# Mutating a minibinder against a Mor domain protein

The target is a Mor transcription activator domain-containing protein from Zavarzinia.

Target sequence: MTAPSWYPKPETLPGVLALIAQVVGIDAALRVGQVAGGQQKYMPMPDKVGPNTWLSKLIGVKAARLVAARHLKAGAVKGELLLVPSASVERNAIAVRTLWIQRGYSINQISGELHLARHRVKELVEGWPKGNGGPALEEAADPGRCPACGRRHPAKRLRLSDHRQMSLPLAAAPPRGAGAI

Starting binder sequence: SAEELRREYEREGREIIAELRAKGKERLARDLERQVRARLASGLPFDDPAEVLGPFWLWRDFLKRQ

Predicted structure:
């Protein structure tokens, strides 16, 4: 509910990351996948989780204990070695959609910035509204911006308002469907 | 403590912003600056490390791919 609508549902994250997202939210779970992904890590018994536990350093001791308690089977007597998923597919999808929806980058710009094939970027943005584009997006709240392209044109601001002024640019692109969180 | 977490959040955000600018990614750096400023202005306390580190994963991914 706190994540943008183009984020995957937390329960669809791979492996232990789905549980971590349930406990501390999807951004923190994706951070765990980013930092520890592809590594074998020991999930200790909850009473052995302390401040120096790898997971505690990323999500805090209280949350790490809860994750350990929920991950290990009832009756477990020792921890478990696990492979932490990287969630790179999910992180790529979020990155592409964030640049497209919120920042208005073109497919070519996203492909270049993220080093992803153009056809893959096209697939990931399909069905999502493109935000106000262009290098001047951070100035979109300025009344002098062209609502069609989102650009400020200093000497041309008066004339670009004339030819592009059919709607005001969004201050931030809304998520598809749901709107603000 | 909440104050230590807040300082860590500010430091992490400033570090990533500086790295983005050093790589010529001014648009991304300004976007992150806006995000950090909004979070600090919200007045919401920092209660755990997940709130400090989680918000920056996307920006670390952007930076990694410069």
């Amino acid at each position: 509910m706190t994540a943008p609508s183009w984020y995957p549902k937390p329960e669809t994250l791979p492996g232990v990351l789905a549980l971590i997202a349930q406990v501390v939210g999807i951004d923190a779970a994706l951070r765990v996948g980013q930092v520890a992904g592809g590594q074998q890590k020991y999930m200790p018994m909850p009473d052995k989780v302390g401040p120096n536990t790898w997971l505690s350093k990323l999500i805090g001791v209280k949350a790490a204990r809860l994750v350990a308690a929920r991950h290990l089977k009832a009756g477990a007597v020792k921890g478990e070695l696990l492979l932490v998923p990287s969630a790179s597919v999910e992180r790529n999808a979020i990155a592409v959609r964030t640049l497209w929806i919120q920042r208005g980058y073109s497919i070519n710009q996203i492909s270049g910035e993220l080093h992803l094939a153009r056809h893959r970027v096209k697939e990931l943005v399909e069905g999502w509204p493109k935000g106000n584009g262009g290098p001047a997006l951070e100035e979109a709240a300025d009344p002098g911006r062209c609502p069609a392209c989102g650009r400020r044109h200093p000497a041309k601001r008066l004339r670009l308002s004339d030819h592009r002024q059919m709607s005001l640019p969004l201050a931030a692109a809304p998520p598809r469907g749901a709107g603000a969180i | 403590s909440a104050e230590e977490l807040r300082r860590e959040y500010e430091r992490e955000g400033r570090e990533i912003i500086a790295e983005l600018r050093a790589k010529g990614k001014e648009r991304l750096a300004r976007d992150l600056e806006r995000q950090v400023r909004a979070r600090l202005a919200s007045g919401l306390p920092f209660d755990d490390p997940a709130e400090v580190l989680g918000p920056f994963w996307l920006w670390r991914d952007f930076l990694k791919r410069q």

All structures and outcomes here are computed predictions, not measurements.

## D31N

In the starting binder, D31 on helix 2 forms a salt bridge with target R103. The D31N candidate scores far below the start and has no reliable predicted pose. Asparagine is similar in size but neutral, so the negative charge probably matters.

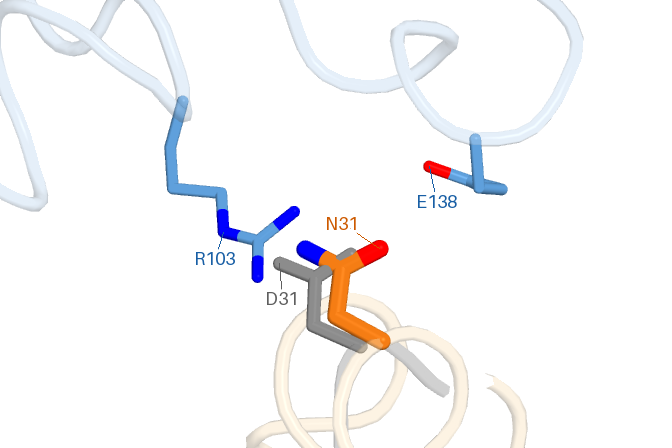
D31N overlaid on the starting pose, with the old side chain gray, the new one orange, and target R103 and E138 blue. Dashes in these pictures mark polar contacts in a single prediction; the text counts only contacts that most of the models share.

## A50D

Binder A50, on helix 3, rests against target V24 and I59. With aspartate here, predicted affinity decreases sharply, and the complex cannot be modelled with confidence. Burying a charge against two hydrophobic side chains is the likely cost.

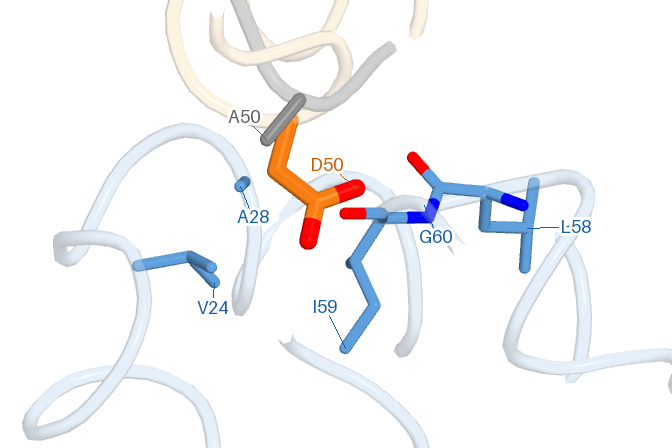
A50D overlaid on the starting pose, with target V24 and I59.

## R27A

R27A shortens a helix 2 arginine that hydrogen-bonds to the backbone of target R103 and lies against both R103 and Y105. The calculation favors this candidate, which becomes the current lead, so R27A is carried forward. The binder shifts, and alanine only grazes target R103. Removing a positive charge near that arginine may outweigh the lost contacts, at least in these surroundings.

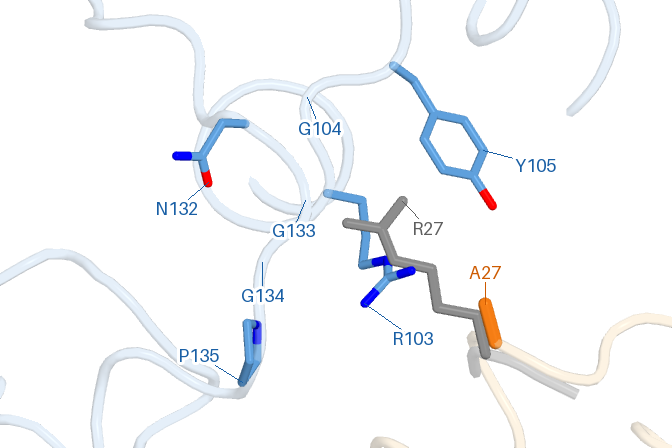
R27A with target R103, G104 and Y105.

## D61Q

On helix 3, binder D61 hydrogen-bonds to target Q34 and forms a salt bridge with target R91. Glutamine in its place is strongly disfavored, leaving the binder's placement uncertain. An amide can still make hydrogen bonds, so the lost charge or the added length is probably responsible.

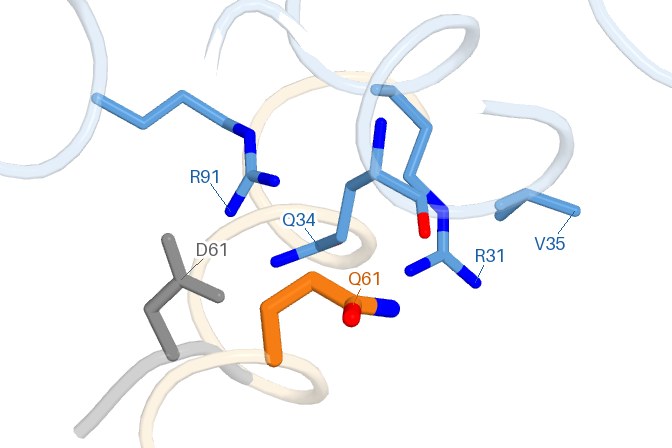
D61Q overlaid on the lead's pose, with target Q34 and R91.

## L58I

L58I moves the branch point of a helix 3 side chain that contacts target A95 and T98. The candidate scores level with the current lead and is not kept. Isoleucine retains both partners and adds target P169. As the pose adjusts, binder F62 trades target A95 and L99 for E113, to which binder Q66 now hydrogen-bonds. These gains and losses may cancel.

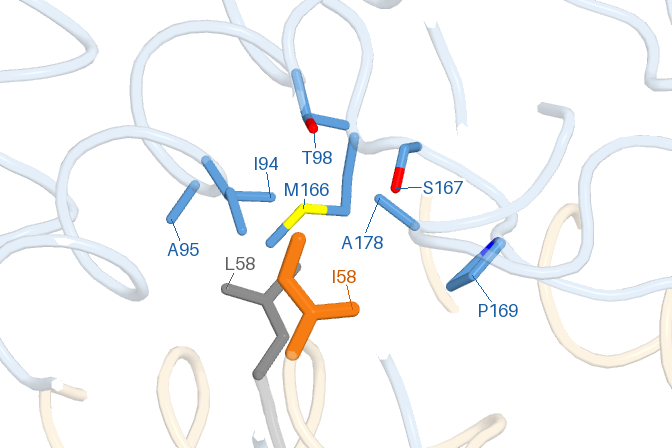
L58I with target A95, T98 and P169.

## A38W

Binder A38, on helix 2, has no consistent contact with the target. Replacing it with tryptophan greatly decreases predicted affinity, and no dependable pose emerges. Contacts do not explain this, though the large ring may crowd its surroundings.

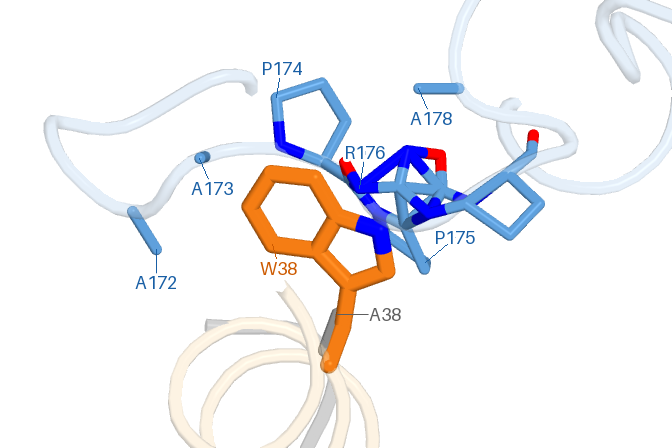
A38W overlaid on the lead's pose, with target A172, P174 and P175.

## R39Y

R39Y changes the next helix 2 residue, which also lacks a regular target partner. This candidate scores far below the current lead and cannot be placed reliably. No lost target contact accounts for the drop, so the cause could lie within the binder.

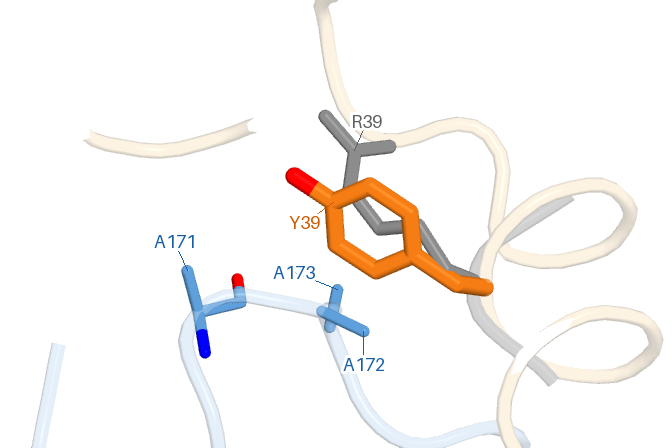
R39Y overlaid on the lead's pose, with target A171, A172 and A173.

## L58F

L58F puts an aromatic ring where binder leucine meets target A95 and T98. Predicted affinity is essentially unchanged, and leucine stays. In a shifted pose, the ring touches target A95 and L99, while binder F62 again leaves those residues for target E113. Position 58 appears to accommodate several hydrophobic shapes through rearrangement of the interface.

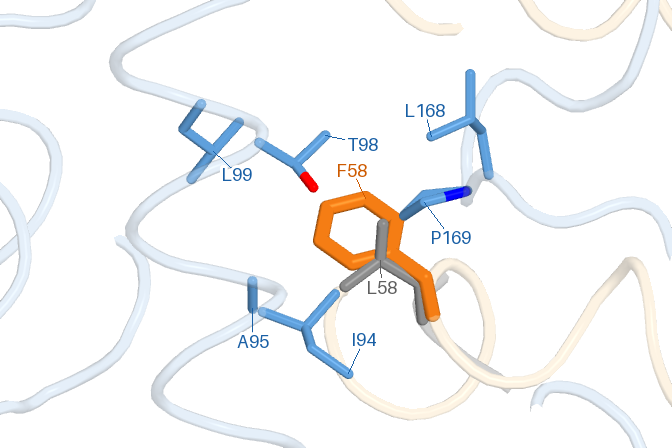
L58F with target A95, T98 and L99.

## D61R

D61R reverses the charge of the binder residue paired with target Q34 and R91. The calculation heavily disfavors it and finds no trustworthy pose. Arginine would be expected to repel target R91. Together with D61Q, this suggests that the site prefers a short, acidic side chain.

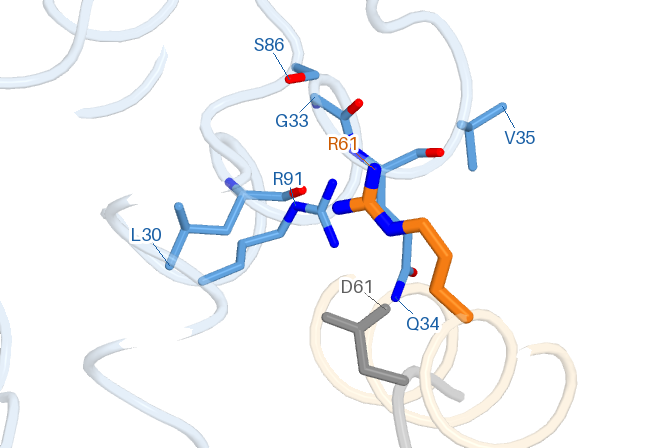
D61R overlaid on the lead's pose, with target Q34 and R91.

## Q35F

Binder Q35, on helix 2, brushes target L170 and A172. With phenylalanine here, the candidate scores far below the current lead, and its binding geometry is uncertain. Those faint contacts offer no clear explanation; nonpolar neighbors alone do not make a ring welcome.

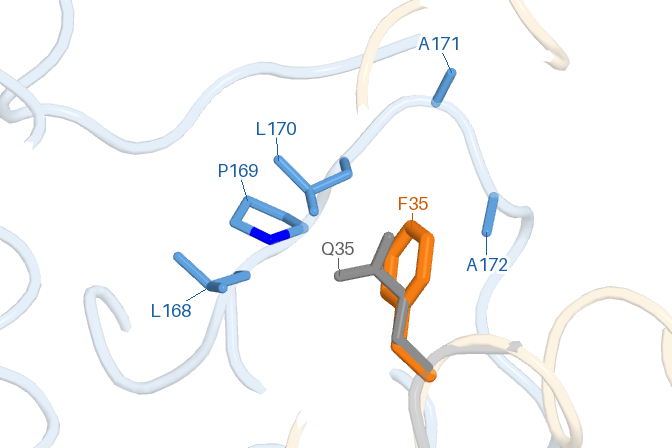
Q35F overlaid on the lead's pose, with target L170 and A172.

## K25L

K25L replaces a binder loop lysine that forms a salt bridge with target E113. Predicted affinity decreases steeply, with no convincing model of the complex. Leucine cannot pair with a carboxylate, which suggests that this bridge helps hold the binder in place.

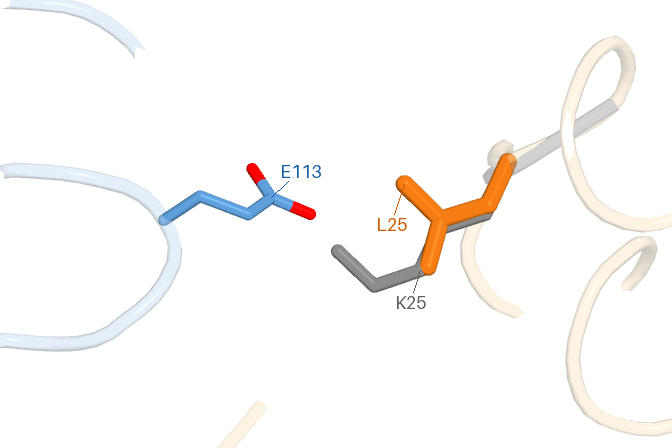
K25L overlaid on the lead's pose, with target E113.

## G54A

G54A adds a methyl group where helix 3 lightly meets target D27, A28 and R31. The mutation is strongly disfavored, and the binder has no well-defined placement. Alanine usually stabilizes a helix relative to glycine, so a likelier problem is lack of room at this close approach.

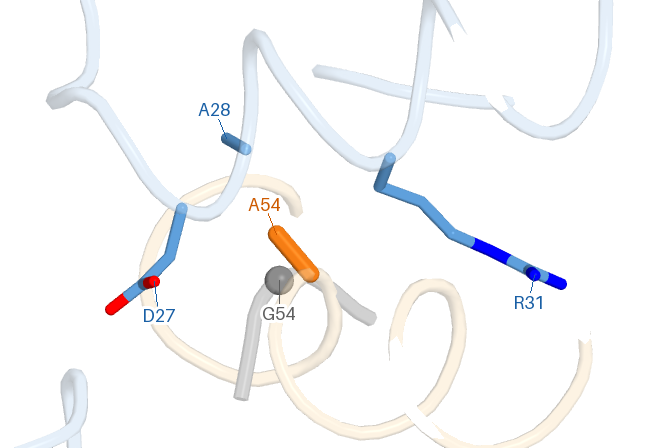
G54A overlaid on the lead's pose, with target D27, A28 and R31.

## L28F

Binder L28, on helix 2, makes only glancing contact with target L99, R103 and Y105. With phenylalanine, predicted affinity increases, making R27A/L28F the current lead. The ring sits against all three residues and also target E113, probably filling space that leucine leaves open. The pose changes too, moving binder L53 from target L58 to R31 and separating binder R60 from the like charge of target R31, though binder R65 approaches target R91.

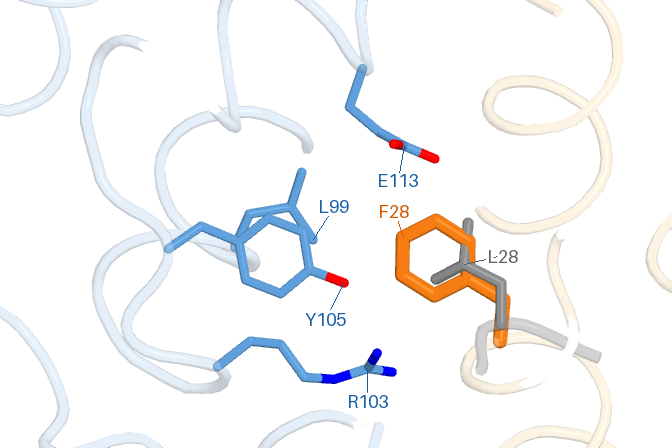
L28F with target L99, R103, Y105 and E113.

## P55E

P55E replaces a helix 3 proline that just reaches target D27. The candidate scores below the current lead. Glutamate remains in marginal contact with that aspartate, but the binder shifts: its F28 loses target E113, and its F62 loses target L99. Repulsion between the acids, or loss of proline's backbone constraint, may be responsible.

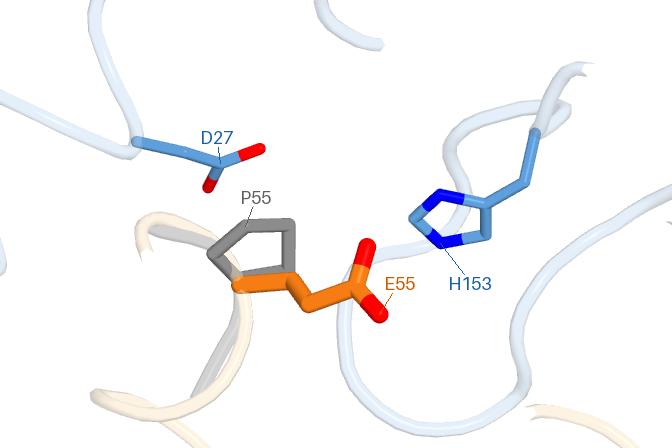
P55E with target D27 and H153.

## E51K

E51K reverses a charge on helix 3 at a position with no persistent target contact. It is heavily disfavored by the calculation, which yields no reliable complex. Direct contacts give no reason, although a more positive binder may suit this arginine-rich target surface less well.

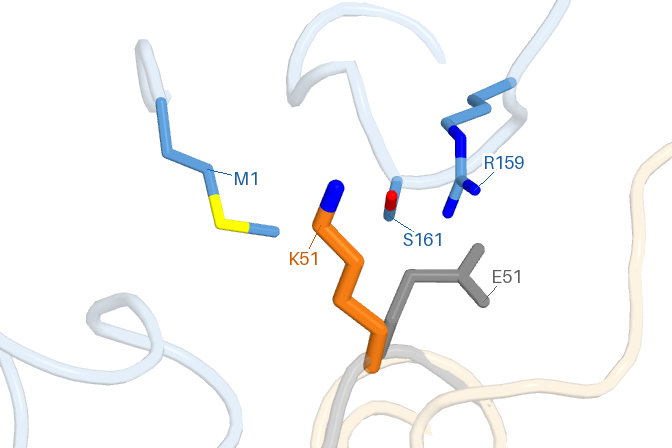
E51K overlaid on the lead's pose, with target R159 and S161.

## A27R

A27R restores the original arginine where binder A27 now has no stable target contact. The candidate scores about the same as the current lead, so alanine is retained. The pose shifts, and arginine lies against target A136, near the like charge of target R103, without its former hydrogen bond. Alanine's earlier advantage seems to depend on context, fading once binder F28 is present.

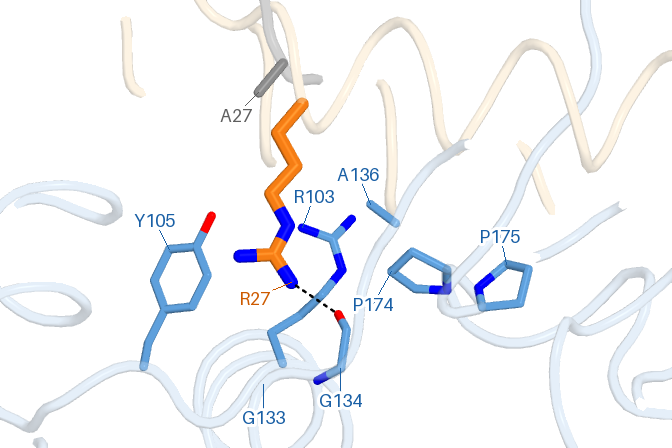
A27R with target R103, Y105 and A136.

## The resulting design

The best design overall is R27A/L28F, which scores above the start and has a confidently predicted interface.

Final binder sequence: SAEELRREYEREGREIIAELRAKGKEAFARDLERQVRARLASGLPFDDPAEVLGPFWLWRDFLKRQ

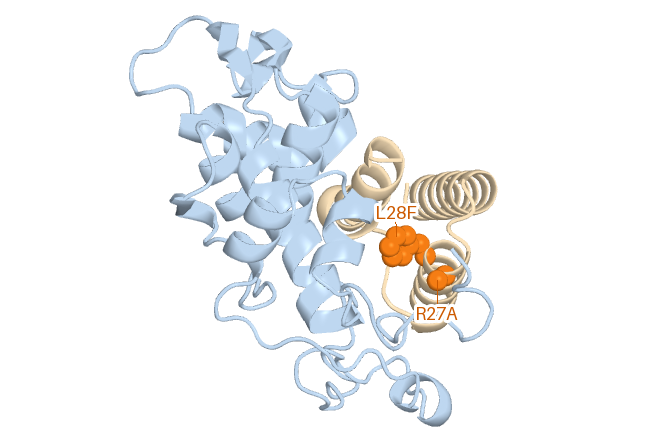
The final complex, with the target pale blue, the binder pale orange, and the R27A and L28F side chains as orange spheres.

The predictions favor a binder that lays helix 3 across the target's nonpolar patches. Binder P49 and A50 meet the region around target I59, while binder L58 and F62 cover target A95, L99 and L114. Binder W57 nestles among target L30, R31, R91 and I94 and hydrogen-bonds to target D27, though it is not varied here. Position 58 accepts leucine, isoleucine or phenylalanine, whereas position 50 favors alanine over aspartate and position 54 favors glycine over alanine. On helix 2, an aromatic ring at position 28 suits the patch around target L99 and Y105, and with it either alanine or arginine serves at position 27.

The calculation also favors complementary charges: binder K25 with target E113, binder D31 with target R103, and binder D61 with target R91. It disfavors neutralizing any of these binder residues, reversing the charge at 51 or 61, placing glutamate at 55, and introducing the tested aromatic residues at 35, 38 or 39, even though the original side chains at those three positions make little or no contact with the target.